The target was a Fur family transcriptional regulator from Collinsella.

Target sequence: MQRRNTKQRTLILDIVRAHGDHPTAEDIYRDVHEQNPKVSRGTVYRNLNLLEETGDIISIEVPGGNRFDRRCDPHAHVICCSCGAVCDAMIEHDHTLDGMVERQTGYIITRHETLFYGICPSCQEKKTQNEDTQATA

Starting minibinder, 92 residues: QRLSTVTVEVFDPDKGRFVKVAEVTVPDDFDEDGEDDFVMAFRFKGKEYRAIVTLRKDGTAVADNPRVRDRNRWYPPSEDLELRVTATVLEQ

The predicted pose of the binder on its target:
């Protein structure tokens, strides 16, 4: 028989895995709340941290708070400095970088993460729209 | 601050008994539902594991969600682990 906490944790994990994007904890809470209004925000946040610690999901530290990712394999992310949007970069994880860094520093490298920072297409368009609005006013 | 000592044991079929694999003493941090959840790590038969321990105010404790490490990733164990968890409140 599954306990109440196990049911809640399973629901939270299923919701993260159903996301094809990189939701915030509040995004996950909103989806959890829609399915089960009795699950508190604190319970959702606690279980996300536990699931990250056990390796069932990963978290990505970005400006404005952590994002969560159902993919636990090494891969790259792109972060918008303007709006905080996160997406996967469709490049292969380059394991040869570990060897290069080892030769330079003398560290034994056990893993690395690849993060890119930039301006997403939507925010690029918003800047253009704002410039056009100011010019006509 | 109230402390609890939490002990995790795994059933070892080669020995026919439970063996202690981890023990920690932590401050109690019960949430609004009366539960205190945290991850405990242990080794058993040369492998690294993690599990989620839930401690309740009534002194009961359980573990679930066991994971075994393979390189830098965590997987469900291929064999069922039989876990037993006990908690003892330390009196001041």

All structures and outcomes described here were predicted by computation, and none was tested by experiment.

The first step changed binder Glu32 to Pro and Glu35 to Gly, and predicted binding worsened greatly relative to the starting design. Glu32, in a loop, had hydrogen bonded to target Ser40, and Glu35, in strand 3, to target Asn5. The variant could not be placed reliably on the target. Neither replacement has a polar side chain, and both alter backbone flexibility, so either could have been responsible. The starting design remained the running best.

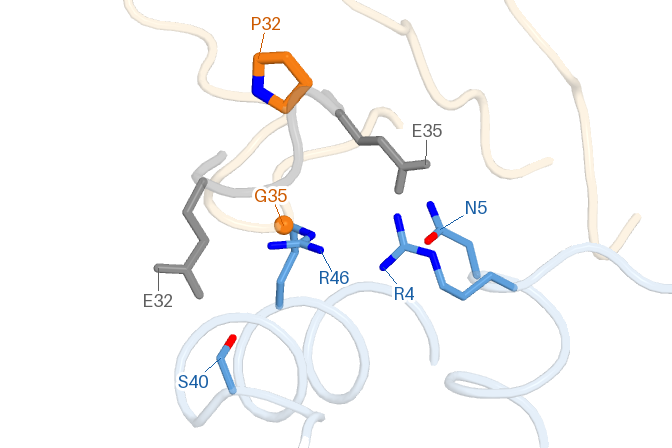
Glu32 to Pro and Glu35 to Gly are laid onto the earlier pose, with old side chains in gray, new ones in orange, and target Arg4, Asn5, Ser40 and Arg46 in blue. These views use one predicted model apiece and draw its polar contacts as dashes; the description keeps to bonds found in a majority of the models.

In the second step, binder Val39 to His and Asn72 to Ser made the design far inferior to the running best in predicted binding. Val39, in strand 3, had rested against target Glu53, while loop residue Asn72 had hydrogen bonded to the backbone of target Thr110. No dependable complex emerged. Histidine may have been too bulky, or serine too short, but their effects could not be separated, and both were discarded.

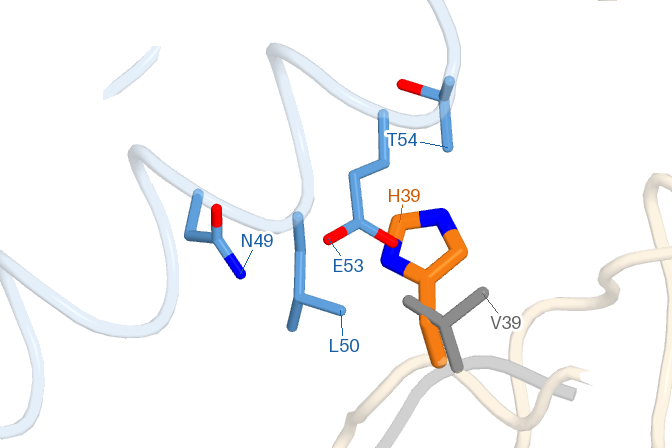
Val39 to His is shown with target Asn49, Leu50, Glu53 and Thr54.

The binding prediction for the third step, binder Arg73 to Asp, was a large loss. The arginine, in strand 7, had lain against Cys72 and Asp73 in a target loop, and without it the binder's placement became uncertain. A short, negative side chain probably gave up that packing and was repelled by the target's aspartate. Arginine was kept.

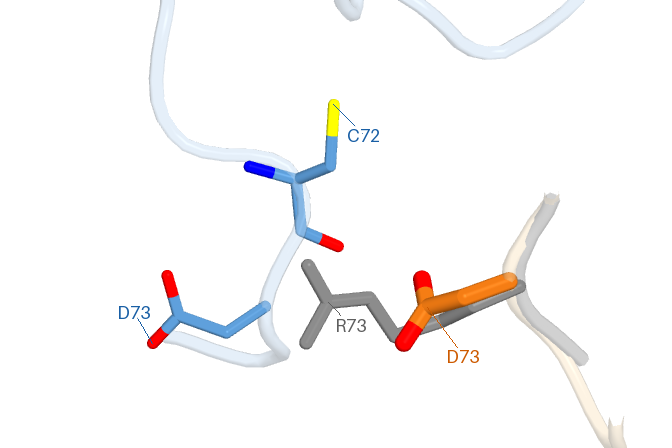
Arg73 to Asp is laid onto the earlier pose beside target Cys72 and Asp73.

Swapped into the running best in the fourth step, Ile52 to Leu severely impaired modelled binding. From strand 4 of the binder, Ile52 had nestled against the helical target residues Arg9, Leu50 and Thr54. The variant had no well-defined position on the target and was dropped. Leucine matches isoleucine in size and is similarly hydrophobic, but it branches one carbon farther from the backbone, which suggested that shape mattered at this site.

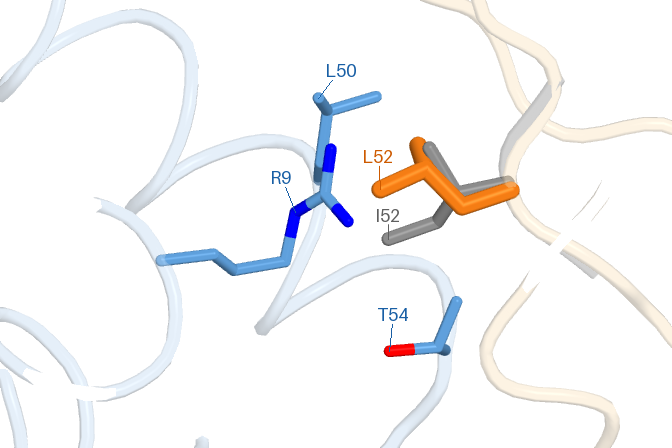
Ile52 to Leu is superimposed on the earlier pose with target Arg9, Leu50 and Thr54.

In the fifth step, Glu35 to Tyr and Trp74 to Arg in the binder were predicted to disfavor binding strongly. Glu35 had hydrogen bonded to target Asn5, and Trp74, in strand 7, had covered target Thr54 and Gly55. The new contacts could not be assigned with confidence. A flat indole suits the exposed backbone at a glycine, and a flexible, charged arginine may have been a poor substitute, although the tyrosine could also have been at fault. Neither was retained.

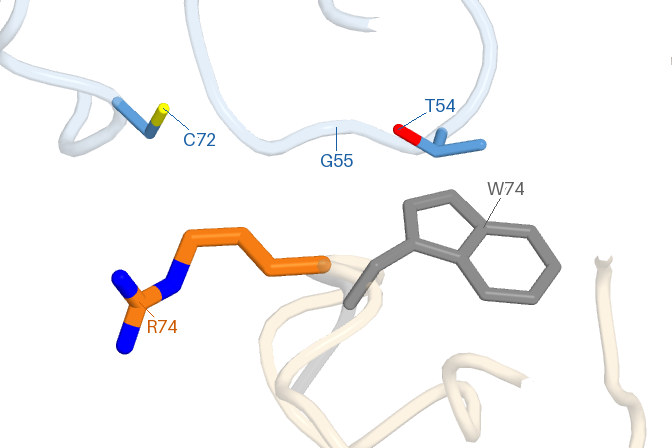
Trp74 to Arg is laid onto the earlier pose near target Thr54, Gly55 and Cys72.

Following the sixth step, binder Ile52 to Val, computed binding was sharply reduced. Isoleucine's fit against target Arg9, Leu50 and Thr54 gave way to an uncertain arrangement. Valine keeps the branch next to the backbone and suits a strand, but it is one carbon smaller. Together with the leucine result, this implied that the site needed both the reach and the shape of isoleucine, which stayed.

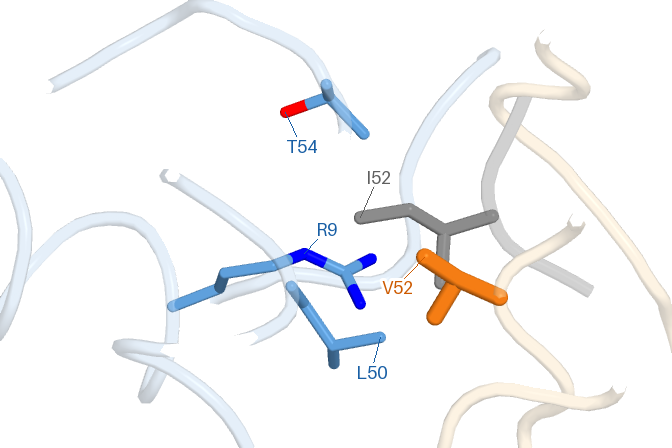
Ile52 to Val is shown with target Arg9, Leu50 and Thr54.

Predicted binding with binder Asp64 to Glu, the seventh step, worsened. Asp64, in strand 5, had formed a hydrogen bond to target Thr6 and a salt bridge to target Arg9. The variant gave no trustworthy binding geometry and was set aside. Because the charge was unchanged, the likely difficulty was length: an extra methylene could have carried the carboxylate past the point where it met both partners.

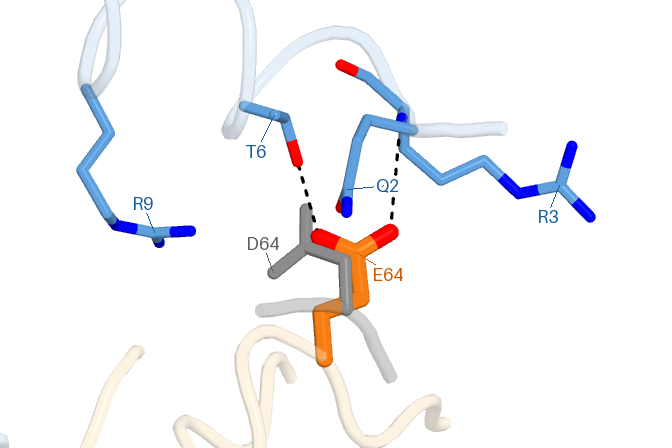
Asp64 to Glu appears with target Gln2, Arg3, Thr6 and Arg9.

The eighth step, binder Glu35 to Lys and Asp37 to Asn, left the design inferior to the running best in expected binding. Along strand 3, Glu35 had hydrogen bonded to target Asn5, while Asp37 had formed a salt bridge with target Arg9 and touched target Leu50. Where the variant sat was unclear. The mutations made the strand more positive near an arginine-rich surface, a plausible penalty, though neither could be blamed individually. The pair was rejected.

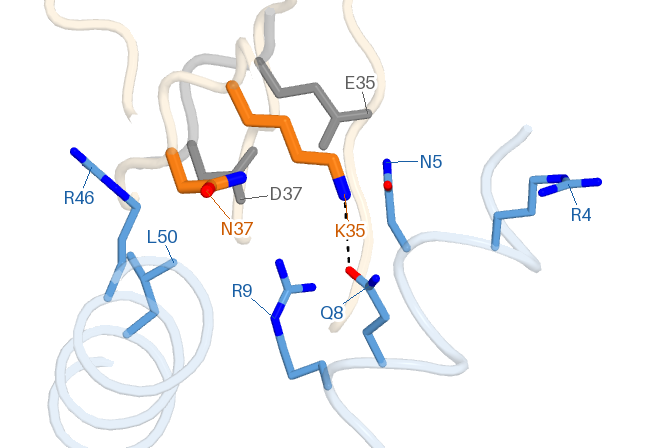
Glu35 to Lys and Asp37 to Asn are shown with target Arg4, Asn5, Gln8, Arg9, Arg46 and Leu50.

For the ninth step, binder Phe38 to Leu, the binding prediction was a large loss. Phe38, in strand 3, had only grazed target Leu50, yet the variant found no convincing position on the target. So slight a contact did not explain the result. The ring may have supported the binder's own fold, and it was kept.

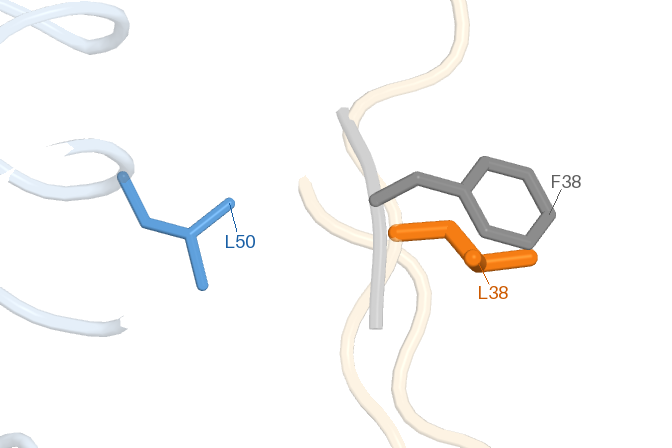
Phe38 to Leu is shown beside target Leu50.

Introduced into the running best in the tenth step, Arg50 to Lys and Asn65 to His boosted predicted binding. In binder strand 4, Lys50 preserved arginine's hydrogen bond to the backbone of target Glu53. Loop residue Asn65 had hydrogen bonded to target Thr54 and Asp56. His65 kept the bond to Asp56 and settled against target Arg9, Leu51, Thr54 and Asp56. A ring that offers both packing surface and hydrogen bonding could explain the gain, but neither mutation was tried alone. Both were carried forward.

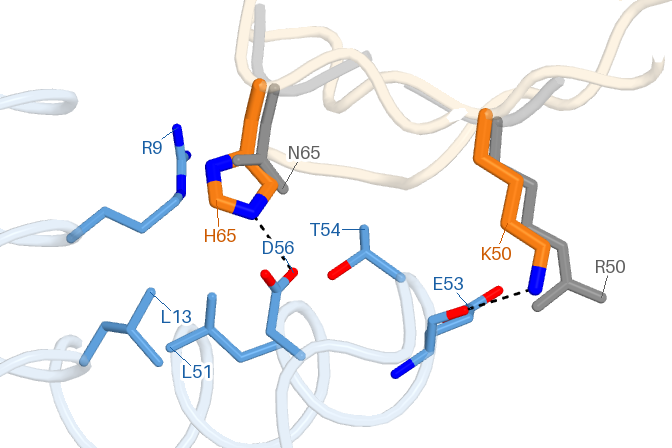
Arg50 to Lys and Asn65 to His appear with target Arg9, Leu13, Leu51, Glu53, Thr54 and Asp56.

In the eleventh step, Asp37 to Leu in strand 3 of the binder favored modelled binding. Aspartate had paired with target Arg9 and touched target Leu50. Leucine gave up the salt bridge and lay against target Arg46 and Leu50, while binder His65 lost its packing against target Asp56. Nonpolar contact with the target leucine and the arginine's hydrocarbon stem apparently outweighed these losses, perhaps because binder Asp64 still balanced the charge of Arg9. This variant became the running best.

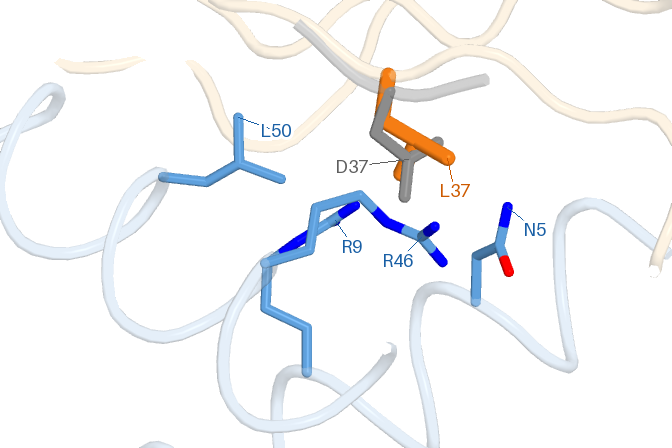
Asp37 to Leu is shown with target Asn5, Arg9, Arg46 and Leu50.

After the twelfth step, binder Ile52 to Met and Arg73 to Tyr, predicted binding was greatly reduced. Ile52 had fitted against target Arg9, Leu50 and Thr54, whereas Arg73 by now only brushed target Cys72 and Asp73. No reliable complex was obtained, and both mutations were dropped. A poor fit of the unbranched methionine would agree with the earlier results at position 52, but the tyrosine may also have contributed.

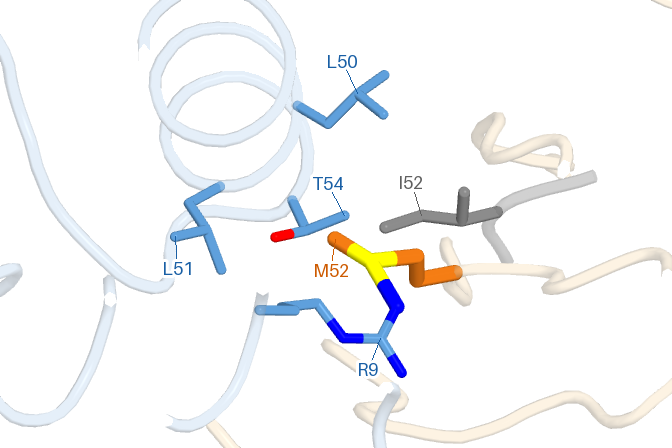
Ile52 to Met appears with target Arg9, Leu50, Leu51 and Thr54.

Computed binding with binder Ala22 to Ser, the thirteenth step, held about level. Neither residue at this strand 2 position made a persistent contact with the target. Elsewhere, binder Lys50 gained packing against target Thr54, and binder Glu32 lost its hydrogen bond to target Ser40. A hydroxyl added away from the interface seemed to matter little, and the mutation was not adopted.

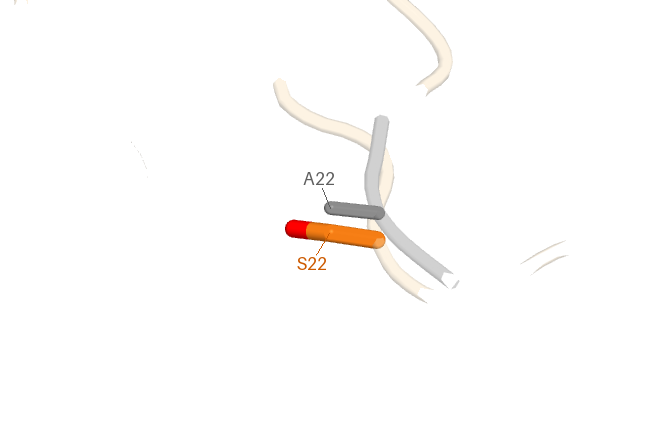
Ala22 to Ser is shown with no target residue near enough to be drawn.

The fourteenth step, binder Asp33 to Ile and Arg56 to Glu, left the design on par with the running best in predicted binding. Loop residue Asp33 had only skimmed target Arg4, and Arg56, in strand 4, had leaned on target Met1. Neither replacement engaged the target consistently. These contacts near the target's amino terminus therefore appeared dispensable, although opposing effects could have cancelled. The running best was unchanged.

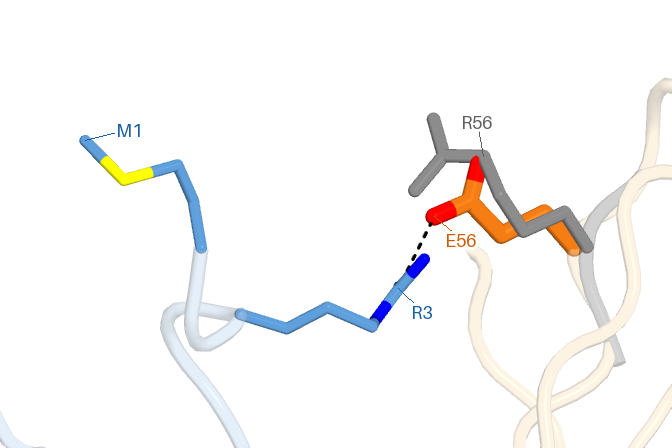
Arg56 to Glu is shown with target Met1 and Arg3.

The binding prediction for the fifteenth step, binder Lys15 to Leu and Arg56 to Asn, was a gain. Loop position 15 had no lasting target contact before or after, and Asn56 gave up arginine's contact with target Met1. Elsewhere, binder Glu35 and Leu37 gained packing against target Asn5, and the binder's own Thr54 hydrogen bonded to it, while binder His65 no longer lay against target Arg9. The mutated residues' contacts did not explain the gain, which may have come indirectly from a closer fit around Asn5. Both mutations entered the running best.

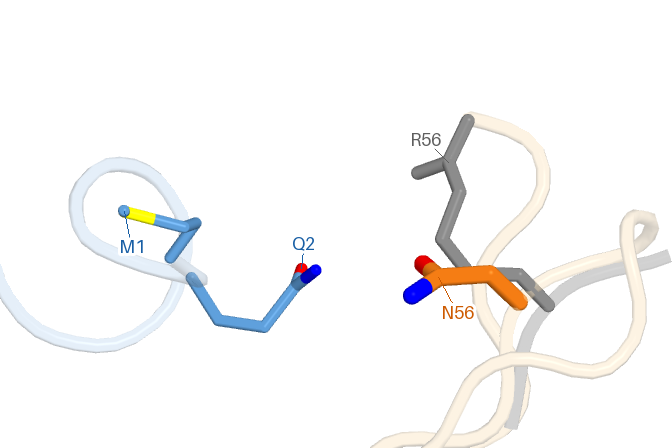
Arg56 to Asn is shown with target Met1 and Gln2.

Placed in the running best in the sixteenth step, Ile52 to Ser and Asp64 to Pro severely impaired expected binding. Binder Ile52 had sat against target Arg9, Leu50 and Thr54, and binder Asp64 had bonded to target Thr6 and Arg9. The variant's placement was unresolved. Serine offers little nonpolar surface, and proline removes the carboxylate and can disrupt a strand, so either might have caused the loss. Neither was kept.

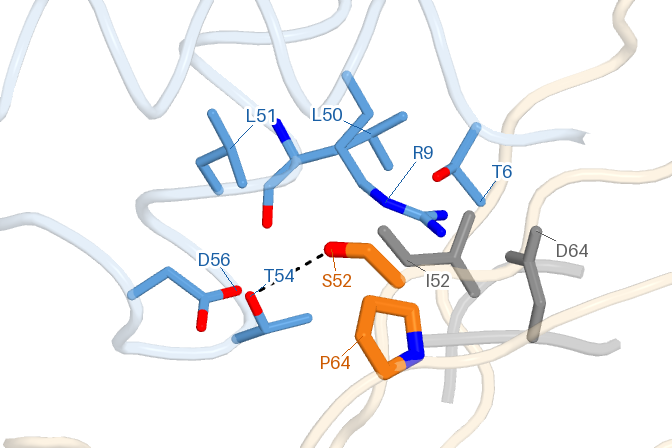
Ile52 to Ser and Asp64 to Pro appear with target Thr6, Arg9, Leu50, Leu51, Thr54 and Asp56.

The best design overall came from the fifteenth step and carried Lys15 to Leu, Asp37 to Leu, Arg50 to Lys, Arg56 to Asn and Asn65 to His. Its predicted binding was far better than that of the starting design, and its interface was modelled with confidence.

Final sequence: QRLSTVTVEVFDPDLGRFVKVAEVTVPDDFDEDGEDLFVMAFRFKGKEYKAIVTLNKDGTAVADHPRVRDRNRWYPPSEDLELRVTATVLEQ

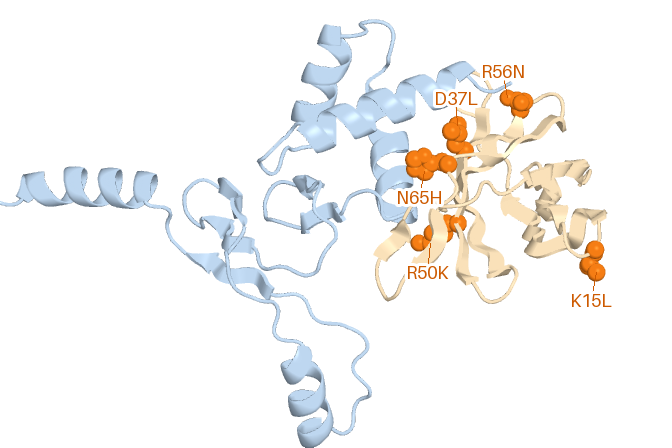
The whole final complex is shown with the target in pale blue, the binder in pale orange, and side chains that differ from the start as orange spheres.

Against this target, the predictions favored closely fitted nonpolar side chains on the helical surface around target Arg9, Leu50 and Thr54. Single mutations gave the clearest evidence on binder positions: isoleucine was preferred to leucine or valine at 52, and leucine to aspartate at 37. They also favored a short acid at 64, facing target Thr6 and Arg9, arginine over aspartate at 73, and phenylalanine over leucine at 38. Histidine at 65, bonded to target Asp56, and lysine at 50, bonded to the backbone of target Glu53, were favored as a pair.

Around this center, the best model matched binder Asp31 with target Arg46, Glu32 with target Ser40, Glu35 and Thr54 with target Asn5, and Arg67 with target Asp56, while binder Val39 and Trp74 covered the target from Glu53 to Gly55. None of these binder positions was varied alone, so their individual importance remained uncertain. The predictions argued for keeping this complementary rim and against reshaping binder Ile52, lengthening Asp64, shrinking Phe38, or placing an acid opposite target Asp73.